Shaping a nanobody against the tRNA-binding domain of a phenylalanine–tRNA ligase

A surface that mixes charges with greasy patches is awkward to bind, because covering a charged group strips away water that something must replace. Our site, on the tRNA-binding domain of the phenylalanine–tRNA ligase beta subunit from Dehalococcoides mccartyi, sets arginines and acids among leucines, methionines and exposed backbone. Every structure and outcome here is computed, and none has been checked by experiment.

The target: KDKWPNVYVGQIMEVNRHPNADRLVLVKVDWGQGQETVVTGAPNCKAGDKVVFARTGAVLIDGHNGKEMVLKPAVLRGVESCGMVCSERELGLSDEHEGILILPADAPVGMLAS

The starting nanobody: QVQLVESGGGLVQAGGSLRLSCAASGSISSIGAMGWYRQAPGKQRELVAVIDSEGNTYYADSVEGRSTISSDNAKNTVYLQLSSLKPEDTAVYYCNAEYFLGSTYNAPASYWGQGTQVTVSS

Structure prediction before any mutation:
Amino acid sequence: KDKWPNVYVGQIMEVNRHPNADRLVLVKVDWGQGQETVVTGAPNCKAGDKVVFARTGAVLIDGHNGKEMVLKPAVLRGVESCGMVCSERELGLSDEHEGILILPADAPVGMLAS
Amino acid sequence: QVQLVESGGGLVQAGGSLRLSCAASGSISSIGAMGWYRQAPGKQRELVAVIDSEGNTYYADSVEGRSTISSDNAKNTVYLQLSSLKPEDTAVYYCNAEYFLGSTYNAPASYWGQGTQVTVSS
């Protein structure tokens, strides 16, 4: 049974600068059944990498209080973000959050994560 | 949870000024930026101005030079001063807060106020 509903292995297709914010990037992710663009400030997003992609509706960990939080569409500096490229902290795996989790190159895009 | 309460909207003549206020409550330590959007009838909601927790500001071209966003961190409140108002500024103005997880780079949600009507008559 799935450990994280709505959380998939994805692949970063593009990383583009945010038009309104120097510290943010727009990351296009192929999650197997489609593509979504997310807004993130993570420093380590690179096209081609396999990542953990959470769709809206995914349950993630809020690092401020350790409680679960449902991912919702968000607007960040005028650009809609529909999903998240996750760090280990957001998945509840560790306190690591200096960057997003990078999966092995052979991780199968579109499979539910973990 | 973040709650946002706007105030300061109303009816104003062209050329006039208004000051909009937005007070935030709840999980305010997780807010990384606050700002204002507006939506005129039949149009998409558009960004007006944003101020982040470091004080950096962004203004949409349509209001640059006619608006100032500022914050009072002691009151968890941001202000939007609009001047030289034009009828095309008529819209519902919404306060927005960008909520971040325990890092400053991933945001699972943003929060919106109810909106405050600004009507500029000619």

Numbering runs sequentially along each chain, without an antibody scheme. Swaps are always in the binder, and each step is compared with the baseline, the best design so far.

Does S30Q improve predicted binding? The binder's S30, in CDR1, rests against the target's H64 and hydrogen-bonds to it. No, the model shows a regression. Glutamine keeps the touch without the bond, and its extra length may be awkward here.

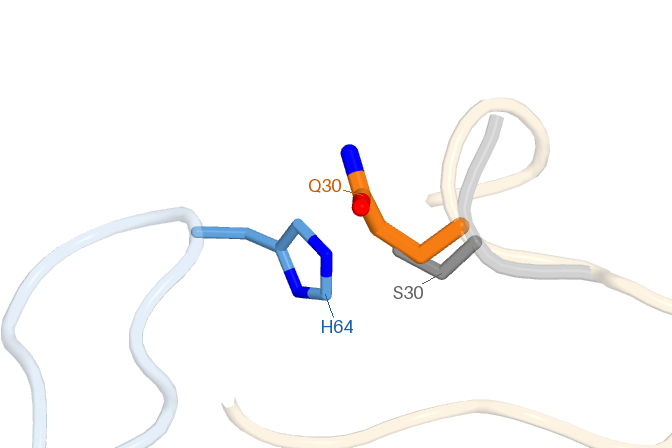
S30Q beside the target's H64, with the old side chain gray, the new one orange and target residues blue. Here and below, any dashes link polar atoms that lie close in one sampled model; the text counts only contacts that most of the models share.

If only predicted gains count, does the CDR3 trio L101G, N106S and Y111F qualify? L101 lies against the target's D62, M84 and E90. N106 hydrogen-bonds to T40, E90 and the V85 backbone, while Y111 grazes M69. It doesn't; predicted binding goes down. No reliable pose emerges, perhaps because two well-connected side chains shrink at once.

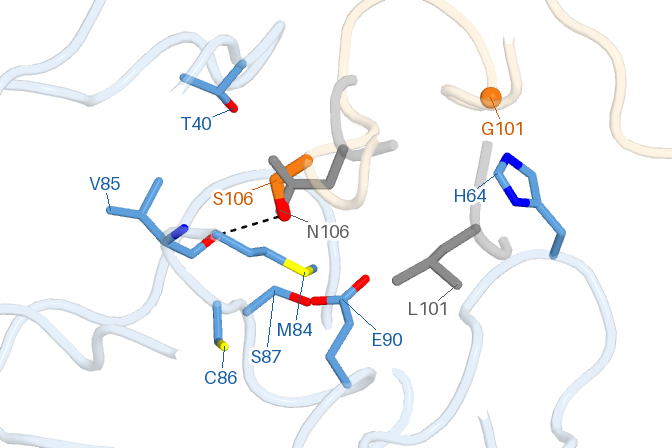
N106S and L101G near the target's T40, M84, V85 and E90.

What happens with E98W, L101R and N106Q? Alongside the two positions just described, this changes CDR3's E98, which forms a salt bridge with the target's R77 and bonds to its backbone. Binding probably deteriorates sharply. The model cannot place the binder confidently. Tryptophan cannot replace that charge pairing, though any of the three could be responsible.

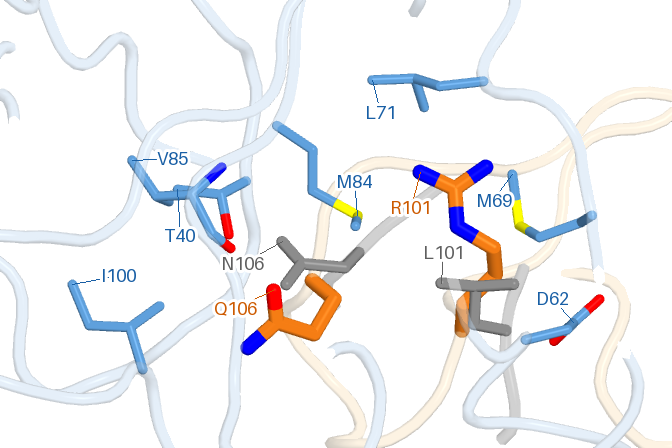
N106Q and L101R near the target's T40, D62, M69 and M84.

Is S103E a neutral change? This CDR3 serine leans on the target's H97. Yes, it is predicted to be neutral. Glutamate adds a hydrogen bond to H97, which may only repay the cost of shedding water. The starting design remains the baseline.

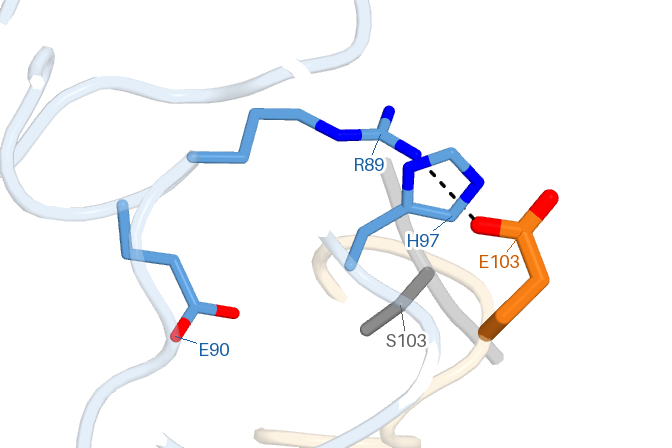
S103E with the target's R89, E90 and H97.

Is E54Y an improvement? In CDR2, E54 makes a salt bridge with the target's R23. No, it is a computed regression. The pose becomes uncertain, plausibly because a neutral ring is a poor substitute for the arginine's acidic partner.

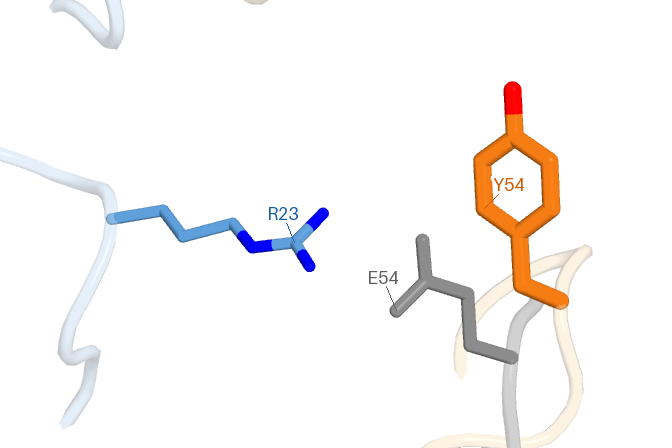
E54Y beside the target's R23.

Do S30Y, G102T and N106D make the cut? S30 meets the target's H64, the backbone of CDR3's G102 bonds to R89, and N106 bonds to T40, E90 and V85. They don't; predicted binding falls steeply. There is no trustworthy pose. Aspartate at 106 could repel the target's E90, but that swap is not tested alone.

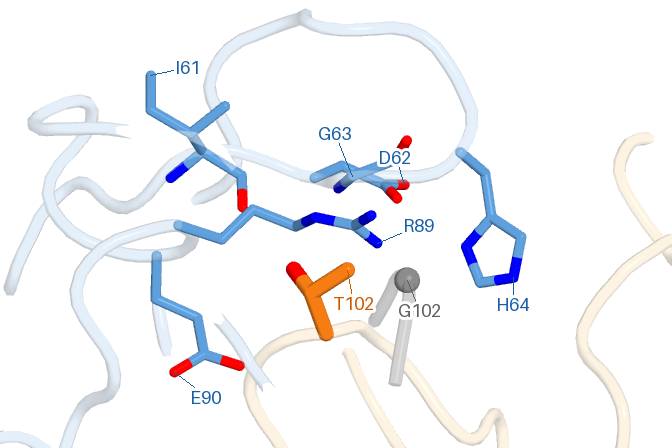
G102T, laid onto the earlier design's pose, near the target's H64, R89 and E90.

How does the binder fare with S30G, D52N and E98D? S30 contacts the target's H64, while E98 and CDR2's D52 both form salt bridges with R77. Binding probably gets much worse. No convincing complex forms in the model. Neutralizing one acid and shortening the other may loosen the hold on R77.

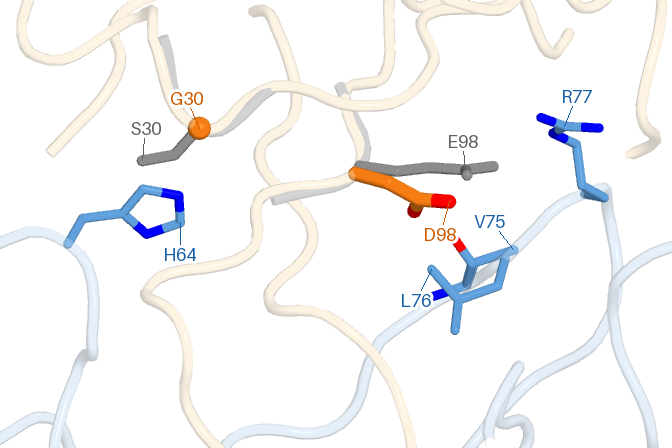
E98D and S30G, laid onto the earlier design's pose, with the target's H64, L76 and R77.

Are G102L, S103R and S110Y neutral together? The old residues, all in CDR3, touch the target's R89, H97 and the A74–V75 stretch, respectively. No, they are predicted to be very detrimental. The placement is again unreliable. Three larger side chains may crowd the loop, and the new arginine could repel the target's R89.

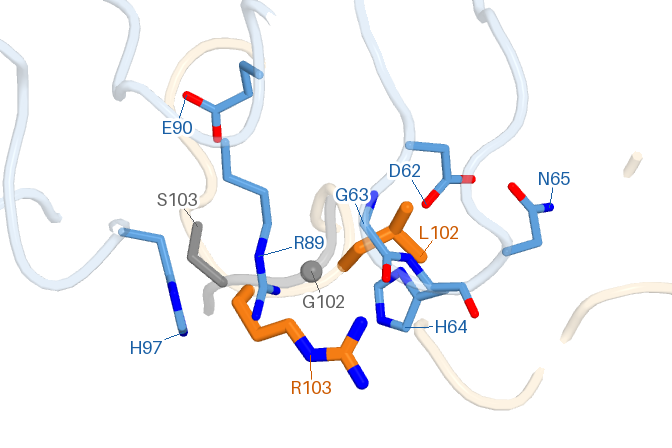
S103R and G102L, laid onto the earlier design's pose, near the target's H64, R89, E90 and H97.

Does G102E improve things? The glycine's contact is its backbone bond to the target's R89. No; modelled binding is neither better nor worse. Glutamate trades that bond for a salt bridge with R89. The binder's A109 also reaches the target's K72, but its S103 leaves H97, so gains and losses may cancel.

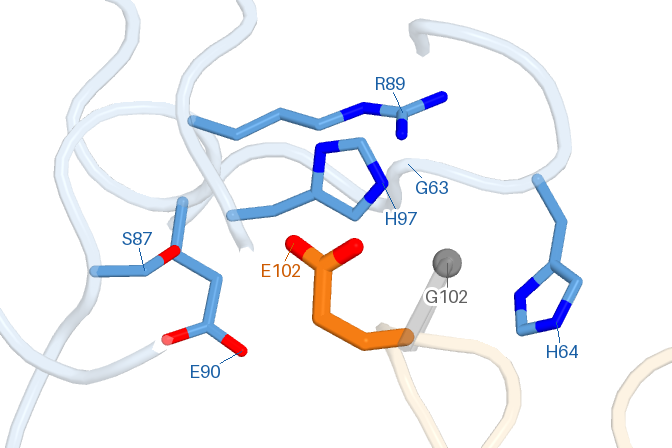
G102E among the target's H64, R89, E90 and H97.

Does Y99N earn a place? In CDR3, Y99 hydrogen-bonds to the target's D62 and lies against both D62 and M69. It doesn't; predicted binding drops a long way. The pose is no longer dependable. Asparagine can donate hydrogen bonds too, but probably lacks the ring's reach and covering surface.

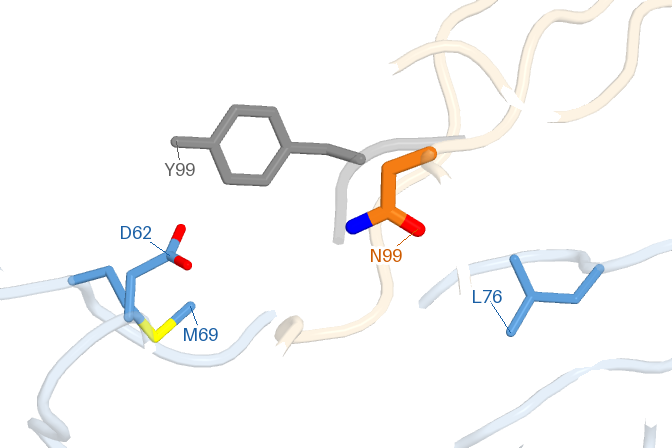
Y99N with the target's D62, M69 and L76.

What happens when CDR3 carries F100Y, Y105E and S110N? F100 bonds through its backbone to the target's H64. Y105 spreads across G41, A42 and H97 through G99, and S110 touches A74 and bonds to the V75 backbone. Binding probably improves, and all three join the baseline.

Y100's hydroxyl can account for a new hydrogen bond to the target's R77. E105 now lies against L24, and N110 keeps the serine's contacts while also resting on V75. Elsewhere, the binder's Y58 gives up a bond to the target's N20 but settles against A21 and R77. Fuller engagement of R77 may help, though the credit is shared.

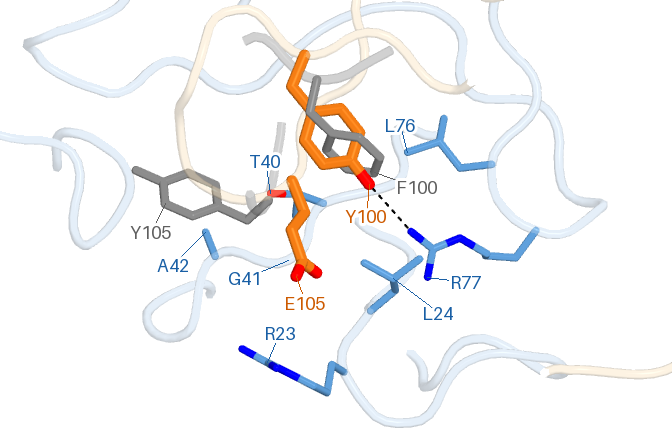
Y105E and F100Y near the target's R23, L24, G41 and R77.

Are G102T, T104I and P108G neutral as a set? In CDR3, G102 bonds to the target's R89, T104 makes backbone bonds to T40 and G41, and P108 sits on M69 and M84. No, they are predicted to be beneficial, and become part of the baseline.

T102 nestles among the target's R89, E90 and H97, hydrogen-bonding to E90. I104 pairs its backbone with G41 and A42 and covers A42, E98 and G99, much as Y105 once did. G108 makes a backbone bond with K72, and the binder's E105 gains a salt bridge with R77. The loop seems to fit more closely. G102T also appeared in an earlier losing set, so a group's result says little about each member.

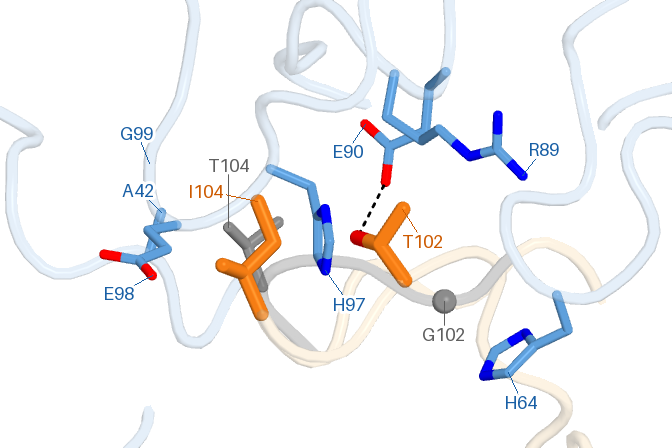
T104I and G102T with the target's A42, R89, E90, H97, E98 and G99.

Is Y99R an improvement? The tyrosine still bonds to the target's D62 and covers D62 and M69. No, the prediction is a regression. Arginine makes a salt bridge with D62 but loses the packing, and the binder's Y58 and L101 shed contacts too. Taken with Y99N, this suggests the ring offers something polar groups alone cannot.

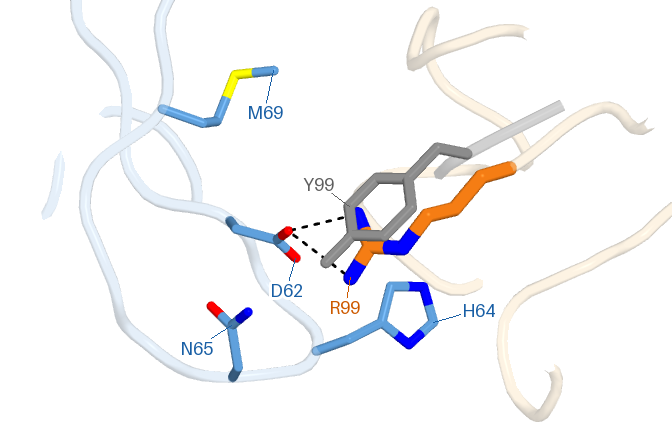
Y99R near the target's D62, H64 and M69.

Does S30G qualify on its own? The serine still touches and hydrogen-bonds to the target's H64. It qualifies; predicted binding goes up, and the baseline takes the swap. Glycine hardly reaches H64, so the contacts don't explain the gain. Since glutamine and glycine both lose the bond with opposite results, small size or backbone freedom may matter more.

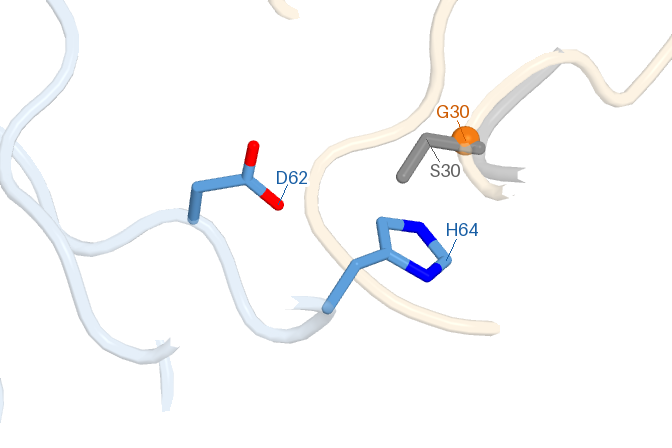
S30G with the target's D62 and H64.

What does L101I do? L101 now sits among the target's L60, D62, M69, M84 and E90, and pairs its backbone with G63. Binding probably deteriorates. Isoleucine keeps all those contacts, but the binder's T102 comes away from the target's R89. Branching closer to the backbone may nudge the loop.

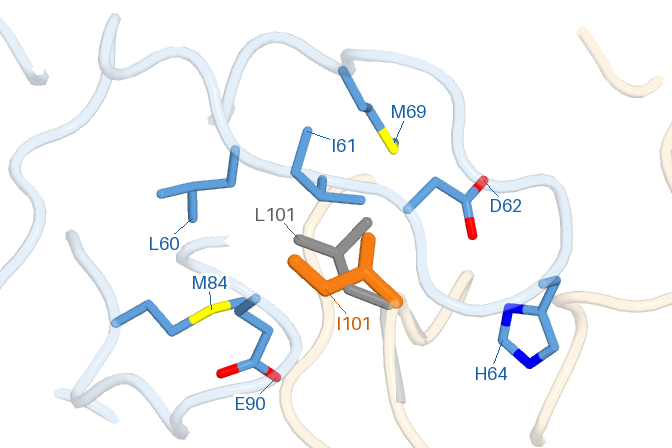
L101I among the target's L60, D62, M69, M84 and E90.

Is combining D52A, Y99R and L101V neutral? D52 now forms salt bridges with the target's R23 and R77, Y99 holds D62 and M69, and L101 fills the patch around M84. No, it is computed to be strongly detrimental. The pose shifts, with A52 scarcely reaching R77 and V101 moving over to L24, T40 and L76. R99 pairs with D62, but the binder's E54 loses R23. Several anchors appear to give way together.

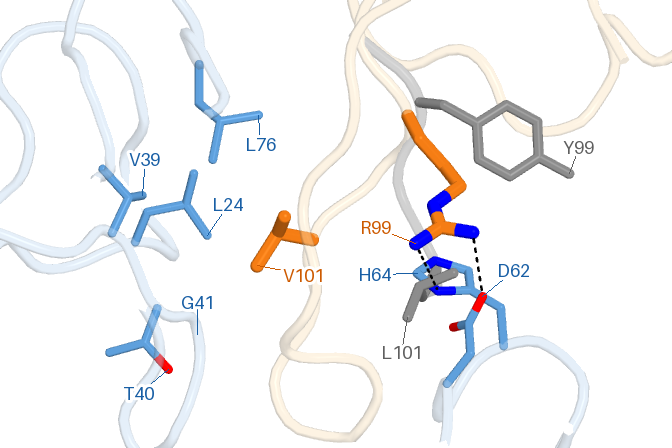
L101V and Y99R, with the old binder laid onto the new pose, near the target's L24, T40, D62 and L76.

Do I104L, E105G and N110W improve the design? I104 covers the target's A42, E98 and G99. E105 now pairs with R23 and touches L24, while N110 lies along A74 and V75. No, they bring a large predicted regression. L104 keeps the old contacts, but G105 loses the salt bridge. W110 bonds to the target's P73 backbone instead of V75's, and the binder's framework residues Y37 and L47 leave G78. Lost charge pairing and added bulk are both plausible causes.

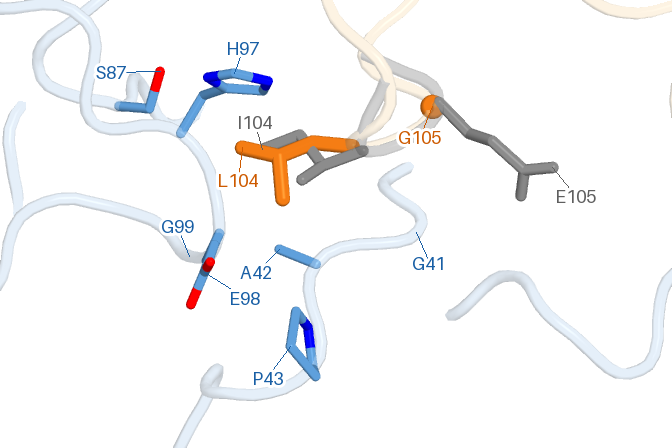
I104L and E105G near the target's G41, A42, H97, E98 and G99.

The best design overall carries S30G, F100Y, G102T, T104I, Y105E, P108G and S110N. It is predicted to bind far better than the start, with a confidently modelled interface.

Its sequence: QVQLVESGGGLVQAGGSLRLSCAASGSISGIGAMGWYRQAPGKQRELVAVIDSEGNTYYADSVEGRSTISSDNAKNTVYLQLSSLKPEDTAVYYCNAEYYLTSIENAGANYWGQGTQVTVSS

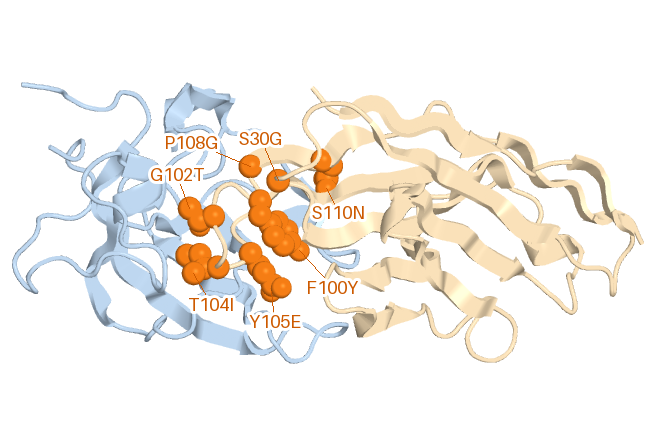
The final complex, with the target pale blue, the binder pale orange and side chains that differ from the start as orange spheres.

So what does this target want? The predictions favor surrounding its R23 and R77 with acids at binder positions 52, 54, 98 and 105, supported by tyrosines at 58 and 100. They favor tyrosine at 99 over the target's D62 and M69, and leucine at 101 against L60, M69 and M84. Of these preferences, only those at 54, 99 and 101 rest on single swaps.

The favored CDR3 also has threonine at 102 beside the target's E90, a nonpolar isoleucine at 104, glycine at 108, and asparagines at 106 and 110 that bond to target backbone. Framework residues Y37 and L47 sit against the target's G78, and position 30 does best as glycine.

The predictions argue against removing the acids, replacing Y99, reshaping L101 or adding several bulky side chains to CDR3 at once. An extra hydrogen bond or salt bridge is not enough by itself, especially when it costs close packing.